Fitting a minibinder to an XRE-family regulator from Nocardioides

The surface this binder covers is a largely hydrophobic patch formed by several short helices and their loops, along with some strands and loops further along the chain. It belongs to a Nocardioides transcriptional regulator with an XRE-family helix-turn-helix domain. The binder has 63 residues in three helices.

Target sequence: MSEDDVAQVVTGIGPRLRALRTRQGLSLQQLADQSGVSPAAIHKVEQSTMVPTITTLLKLAATFDVPVGHFIDEAPAPASSAVHVPAKRRRQVTSAAGDIVTGQLSADGGPFDLDATLSEVGPGASSGEATARSAGETLVHVVSGSLEVTVSGQPIKLSTGDSLHFRAEEPHSWRNPGARVAKVIFASVPERR

Starting binder: MSRRERLIARFYALFILAVRRGLFDPEARPRTVRIWERFEATGDFDEFERDLDEFERFLARRR

Every structure and every change in binding described here is a prediction, not a measurement. Each candidate makes one swap in the template, the best design so far, and is compared with it.

The first candidate is Phe15Arg, and predicted affinity falls. In the binder's first helix, Phe15 rests against the target's Ile54, Leu57 and Val68. With arginine there, the complex cannot be modelled with confidence, probably because a charge is costly among these greasy side chains. Phe15 stays.

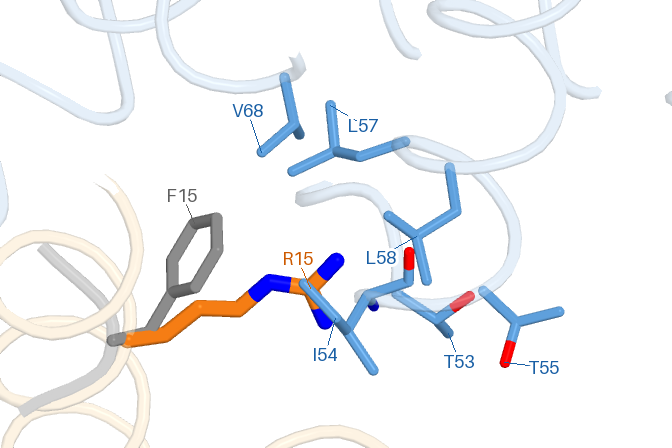
Phe15Arg laid onto the template's pose near the target's Ile54, Leu57 and Val68, with the old side chain gray, the new one orange and target residues blue. Each close-up shows one of several predicted models, with close polar atoms joined by dashes; the text goes by what most predictions agree on, which may be fewer bonds.

Arg21Glu, later in that helix, leaves predicted affinity about level. Arg21 forms a salt bridge with the target's Asp115 and hydrogen bonds to Gln104 and Arg133. Glutamate finds no lasting partner, the binder shifts, and its Met1 and Glu56 lose contacts too. These links seem dispensable, but the template is unchanged.

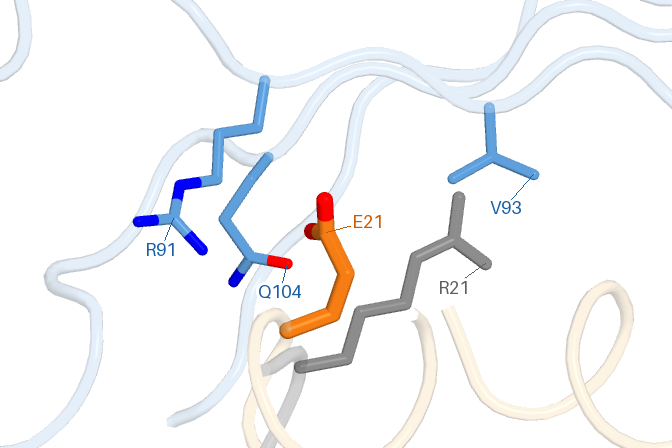
Arg21Glu, with the old binder laid onto the new pose, near the target's Arg91, Val93 and Gln104.

With Arg62Lys, at the end of the third helix, computed binding holds steady. Both side chains touch the target's Thr131, and a hydrogen bond to the backbone of Glu129 gives way to one with Arg133. The binder's Ala60 also meets the target's Thr102. It looks like an even trade, and is not adopted.

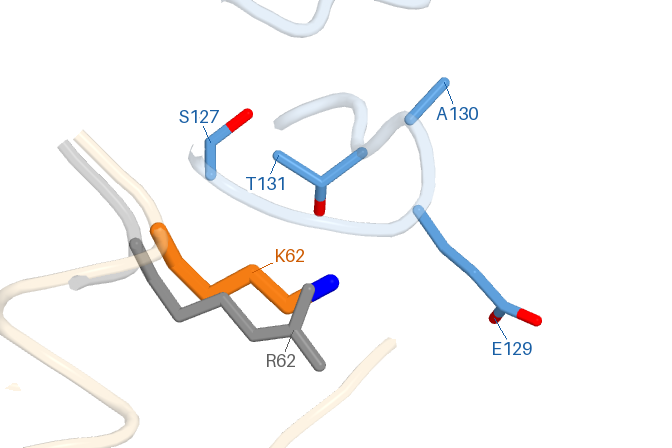
Arg62Lys beside the target's Glu129 and Thr131.

Next comes Leu17Phe in the first helix, and predicted affinity increases. Leucine only grazes the target's Asp115, and phenylalanine only grazes Gln104, while the binder's Ala60, Arg61 and Arg63 each lose a contact. The contacts do not explain the gain. This candidate becomes the template.

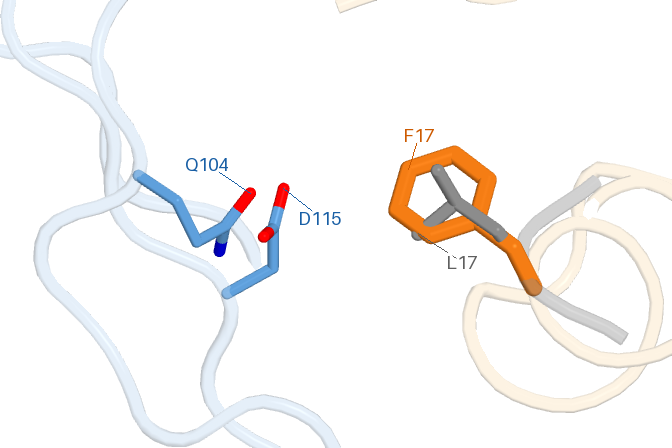
Leu17Phe near the target's Gln104 and Asp115.

Arg21Leu sends computed binding sharply down. The arginine's salt bridge with the target's Asp115 is impossible for leucine, and no reliable binding arrangement emerges. Yet glutamate gave up that bridge without penalty on the earlier template, so this position may simply prefer a polar side chain. Arg21 remains.

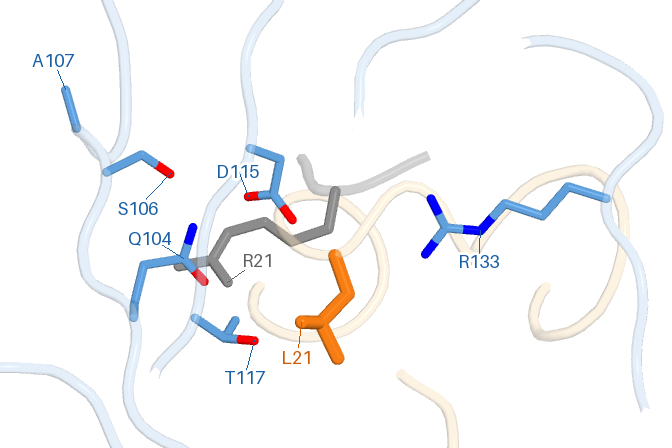
Arg21Leu near the target's Gln104, Asp115 and Arg133.

Arg62Lys, now on the Phe17 template, again makes little difference to predicted affinity. Here arginine hydrogen bonds to the backbone of the target's Ala132, whereas lysine just brushes Thr131, Ala132, Arg133 and His172. That bond apparently adds little, and the template stands.

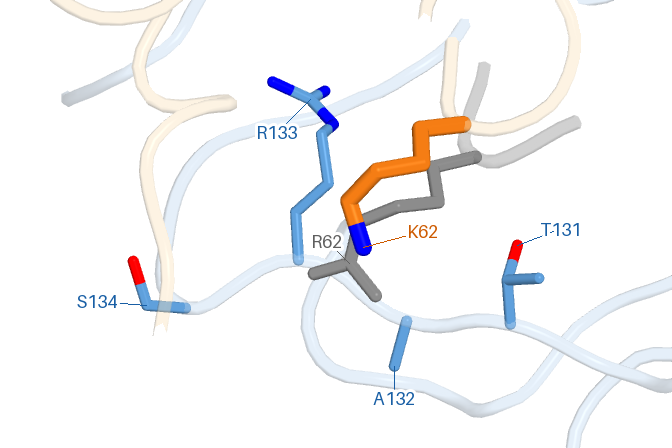
Arg62Lys beside the target's Thr131, Ala132 and Arg133.

For Tyr12Arg, predicted affinity decreases steeply. From the first helix, Tyr12 lies against the target's Val51 and hydrogen bonds to the backbone of Pro52. The arginine version has no dependable docked position. Arginine can donate hydrogen bonds too, but likely cannot replace an uncharged ring in this nonpolar setting. Tyrosine is retained.

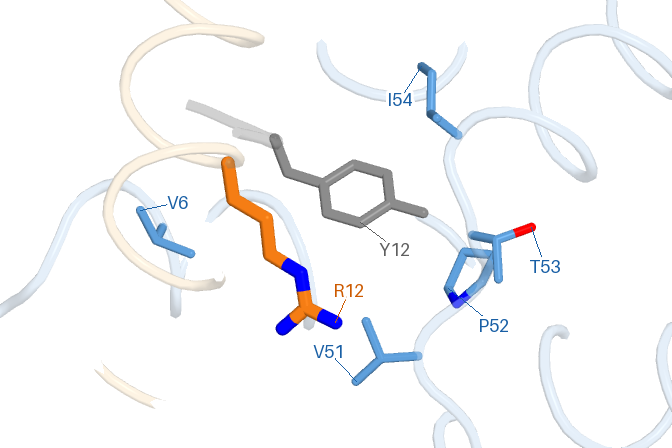
Tyr12Arg beside the target's Val51 and Pro52.

Trp36Glu, in the second helix, makes predicted affinity rise by a wide margin. Tryptophan leans on the target's Thr53 and Ile54. Glutamate keeps both contacts and adds hydrogen bonds to the backbone of Ile54 and Thr55 and to the Thr55 side chain. These residues begin a target helix, where backbone NH groups lack their usual partners, so a carboxylate plausibly caps it. The binder's Tyr12 also reaches the target's Leu57. The swap joins the template.

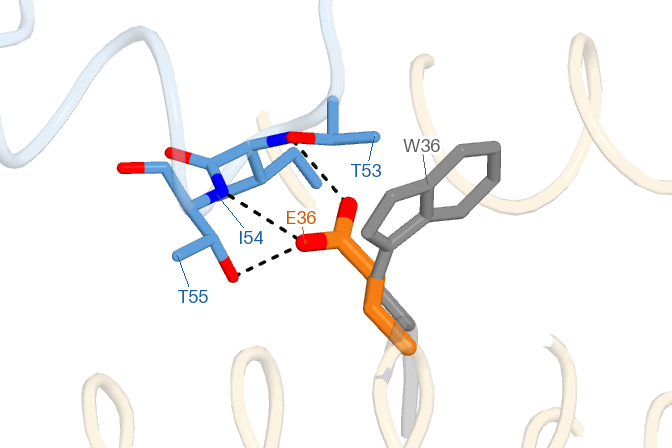
Trp36Glu, with the old binder laid onto the new pose, at the target's Thr53, Ile54 and Thr55.

Computed binding hardly moves with Phe15Met. In this template the ring touches the target's Ile54, Leu57, Val68 and Ile72, while methionine reaches only Ile54 and Ile72. Set beside the arginine result, this suggests that hydrophobic character matters more here than aromaticity. The template keeps phenylalanine.

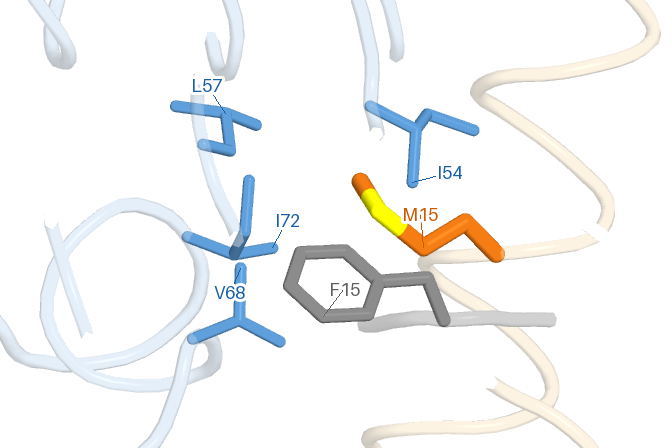
Phe15Met among the target's Ile54, Leu57, Val68 and Ile72.

One position along, Ile16Tyr brings a large fall in predicted affinity. Tyrosine preserves isoleucine's contacts with the target's Met1, Val9 and Ile72 and adds Ala75, and the binder's Arg20, Arg21 and Ala60 gain contacts as well. None of this accounts for the loss, though a bulky ring with a hydroxyl may fit the site less comfortably. Ile16 stays.

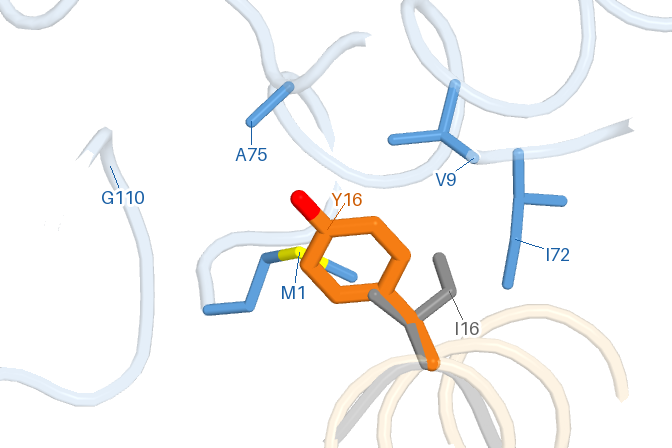
Ile16Tyr, with the old binder laid onto the new pose, near the target's Met1, Val9, Ile72 and Ala75.

When the swap is Glu36Lys, computed binding goes down a long way. Lysine touches only the target's Thr53, giving up the contact with Ile54 and all of glutamate's hydrogen bonds. Its positive amine cannot accept bonds from backbone NH groups, which is the likely trouble. The candidate is dropped.

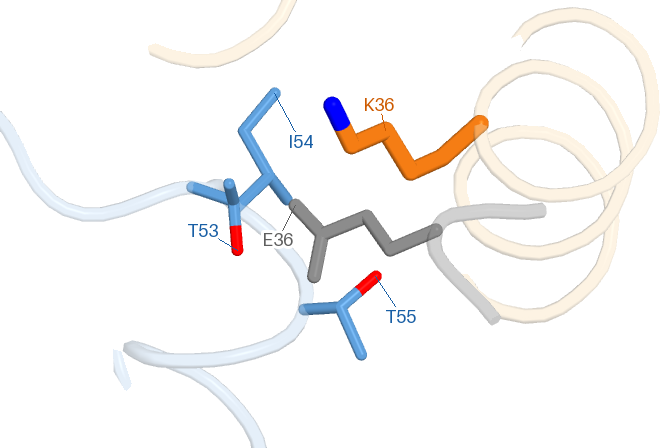
Glu36Lys at the target's Thr53, Ile54 and Thr55.

At the binder's C-terminus, Arg63Gln increases predicted affinity. Arginine makes only glancing contact with the target's Arg133, and glutamine has no consistent partner. Removing a positive charge near another may relieve repulsion, although no new contact explains the result. Gln63 is carried forward.

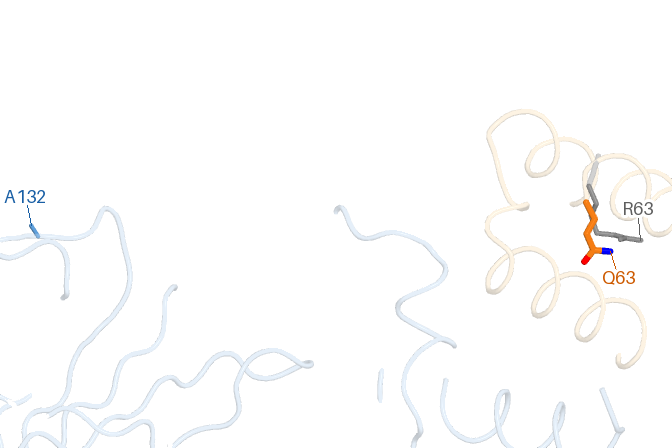
Arg63Gln near the target's Ala132.

Predicted affinity falls heavily with Glu36Pro. Proline has nothing to offer the hydrogen bond donors of the target's Ile54 and Thr55, and it may also bend the binder's second helix. The prediction no longer settles on a convincing complex, and Glu36 is kept.

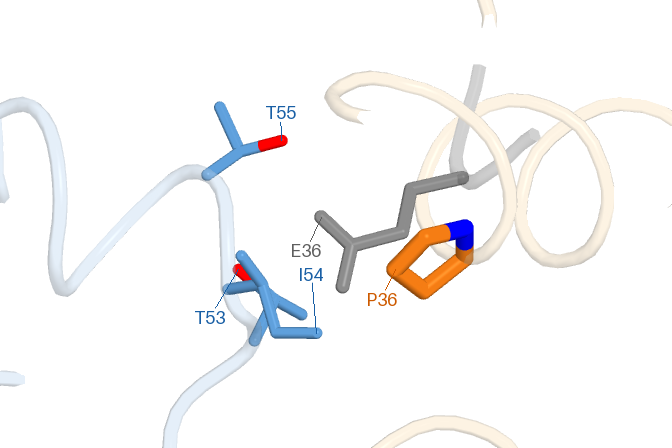
Glu36Pro laid onto the template's pose at the target's Thr53, Ile54 and Thr55.

Met1His, at the binder's N-terminus, leaves computed binding essentially unchanged. Either residue merely skims the target's Glu3, as might be expected of a loose chain end. A new contact between the binder's Ala13 and the target's Met1 brings no clear benefit, so the template stays as it is.

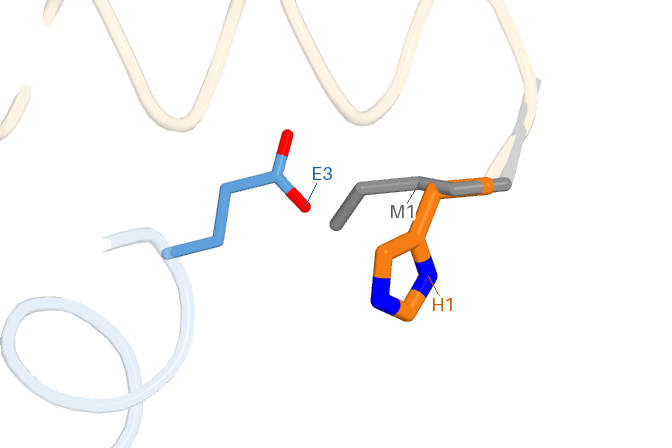
Met1His, with the old binder laid onto the new pose, near the target's Glu3.

With Glu36Phe, predicted affinity decreases greatly. The ring touches the target's Thr53 but cannot reproduce the hydrogen bonds to Ile54 and Thr55. The binder's Thr32 picks up the target's Ile54, while its Tyr12 loses the target's Ile13. As with the original tryptophan, aromatic packing seems a poor substitute for the carboxylate, and the swap is set aside.

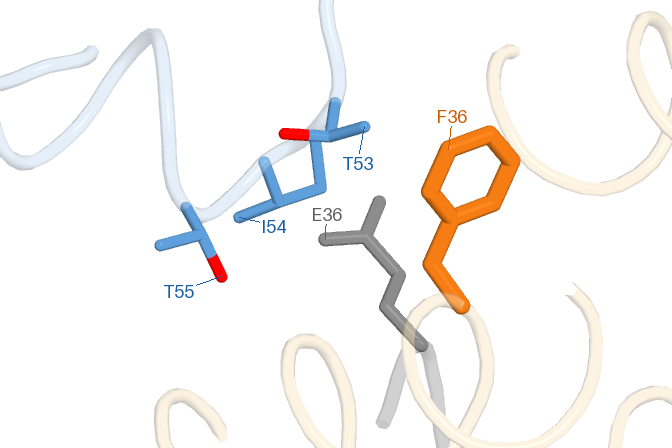
Glu36Phe at the target's Thr53, Ile54 and Thr55.

Ala13Gln, in the first helix, gives about the same predicted affinity. Alanine is only just within reach of the target's Met1 and Val6. The longer glutamine settles against Val6 and hydrogen bonds to the Met1 backbone, but a bond to a probably mobile terminus may be worth little. Alanine remains.

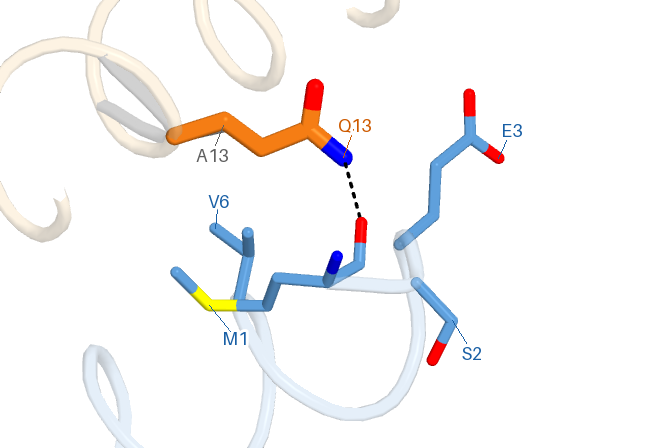
Ala13Gln near the target's Met1 and Val6.

Computed binding goes down markedly for Glu36Arg. Like lysine, arginine retains only the contact with the target's Thr53. It brings donors and a positive charge to the start of a helix, which appears to want the opposite on both counts. The template keeps glutamate.

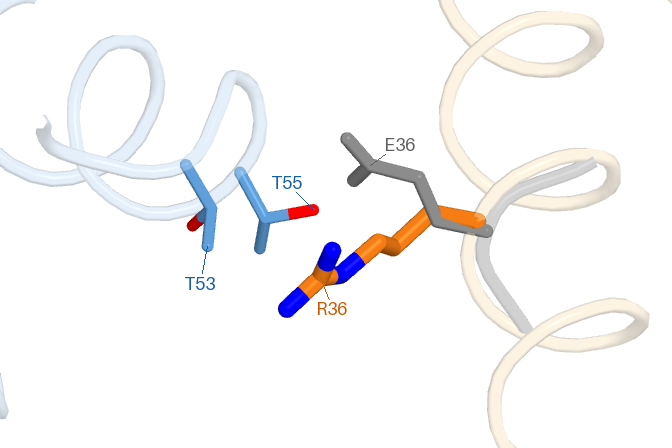
Glu36Arg, with the old binder laid onto the new pose, at the target's Thr53 and Thr55.

Arg29Gln, in the second helix, makes predicted affinity rise. Both residues lie against the target's Leu58, and the binder's Ile16 gains a contact with the target's Val6. A neutral side chain may sit more easily beside leucine, though so small a change in contacts leaves the reason uncertain. The swap enters the template.

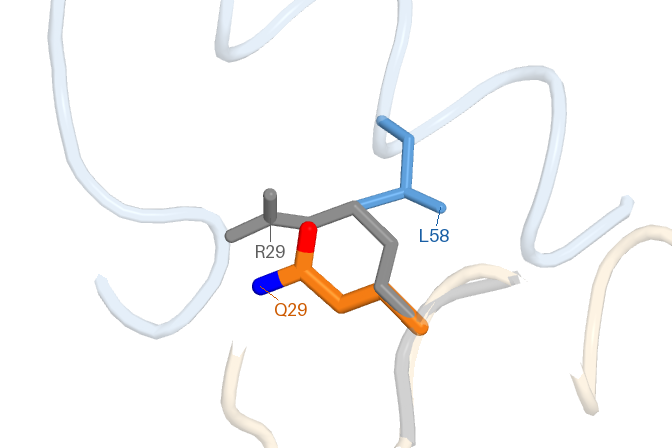
Arg29Gln, with the old binder laid onto the new pose, beside the target's Leu58.

The best design combines Leu17Phe/Arg29Gln/Trp36Glu/Arg63Gln. Its interface is modelled with confidence, and its predicted affinity is far above that of the starting binder.

Final binder: MSRRERLIARFYALFIFAVRRGLFDPEAQPRTVRIEERFEATGDFDEFERDLDEFERFLARRQ

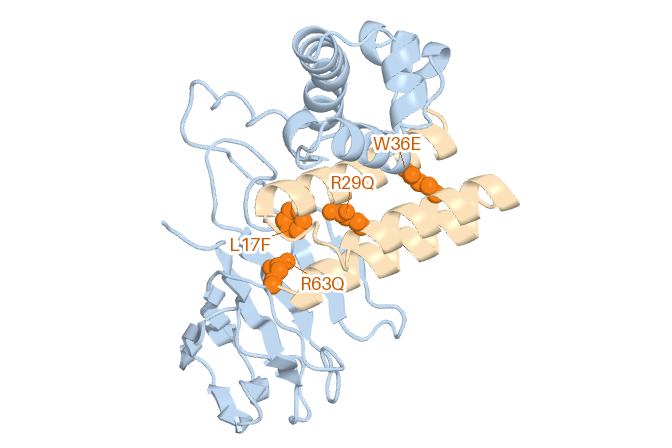
The whole final complex, with the target pale blue, the binder pale orange and the side chains that differ from the start as orange spheres.

For this target, the predictions favor a hydrophobic face paired with a well-placed acidic residue. The binder's first helix supplies the face: tyrosine at 12 against the target's Val10, Ile13, Val51 and Leu57, with a hydrogen bond to Pro52; phenylalanine or methionine at 15 against Ile54; and isoleucine at 16 against Val6, Val9 and Ile72. The binder's Phe11, Val19 and Phe24 extend this patch, and its Arg20 pairs with the target's Asp73, though none of these was varied. At binder position 36, glutamate is strongly favored, bonding to the helix start at the target's Ile54 and Thr55.

Around that core, the predictions prefer phenylalanine to leucine at binder position 17 and glutamine to arginine at 29 and 63, and they tolerate the swaps tried at 1, 13 and 62. They argue against arginine at 12 or 15, tyrosine at 16, leucine at 21, and positive, aromatic or proline residues at 36.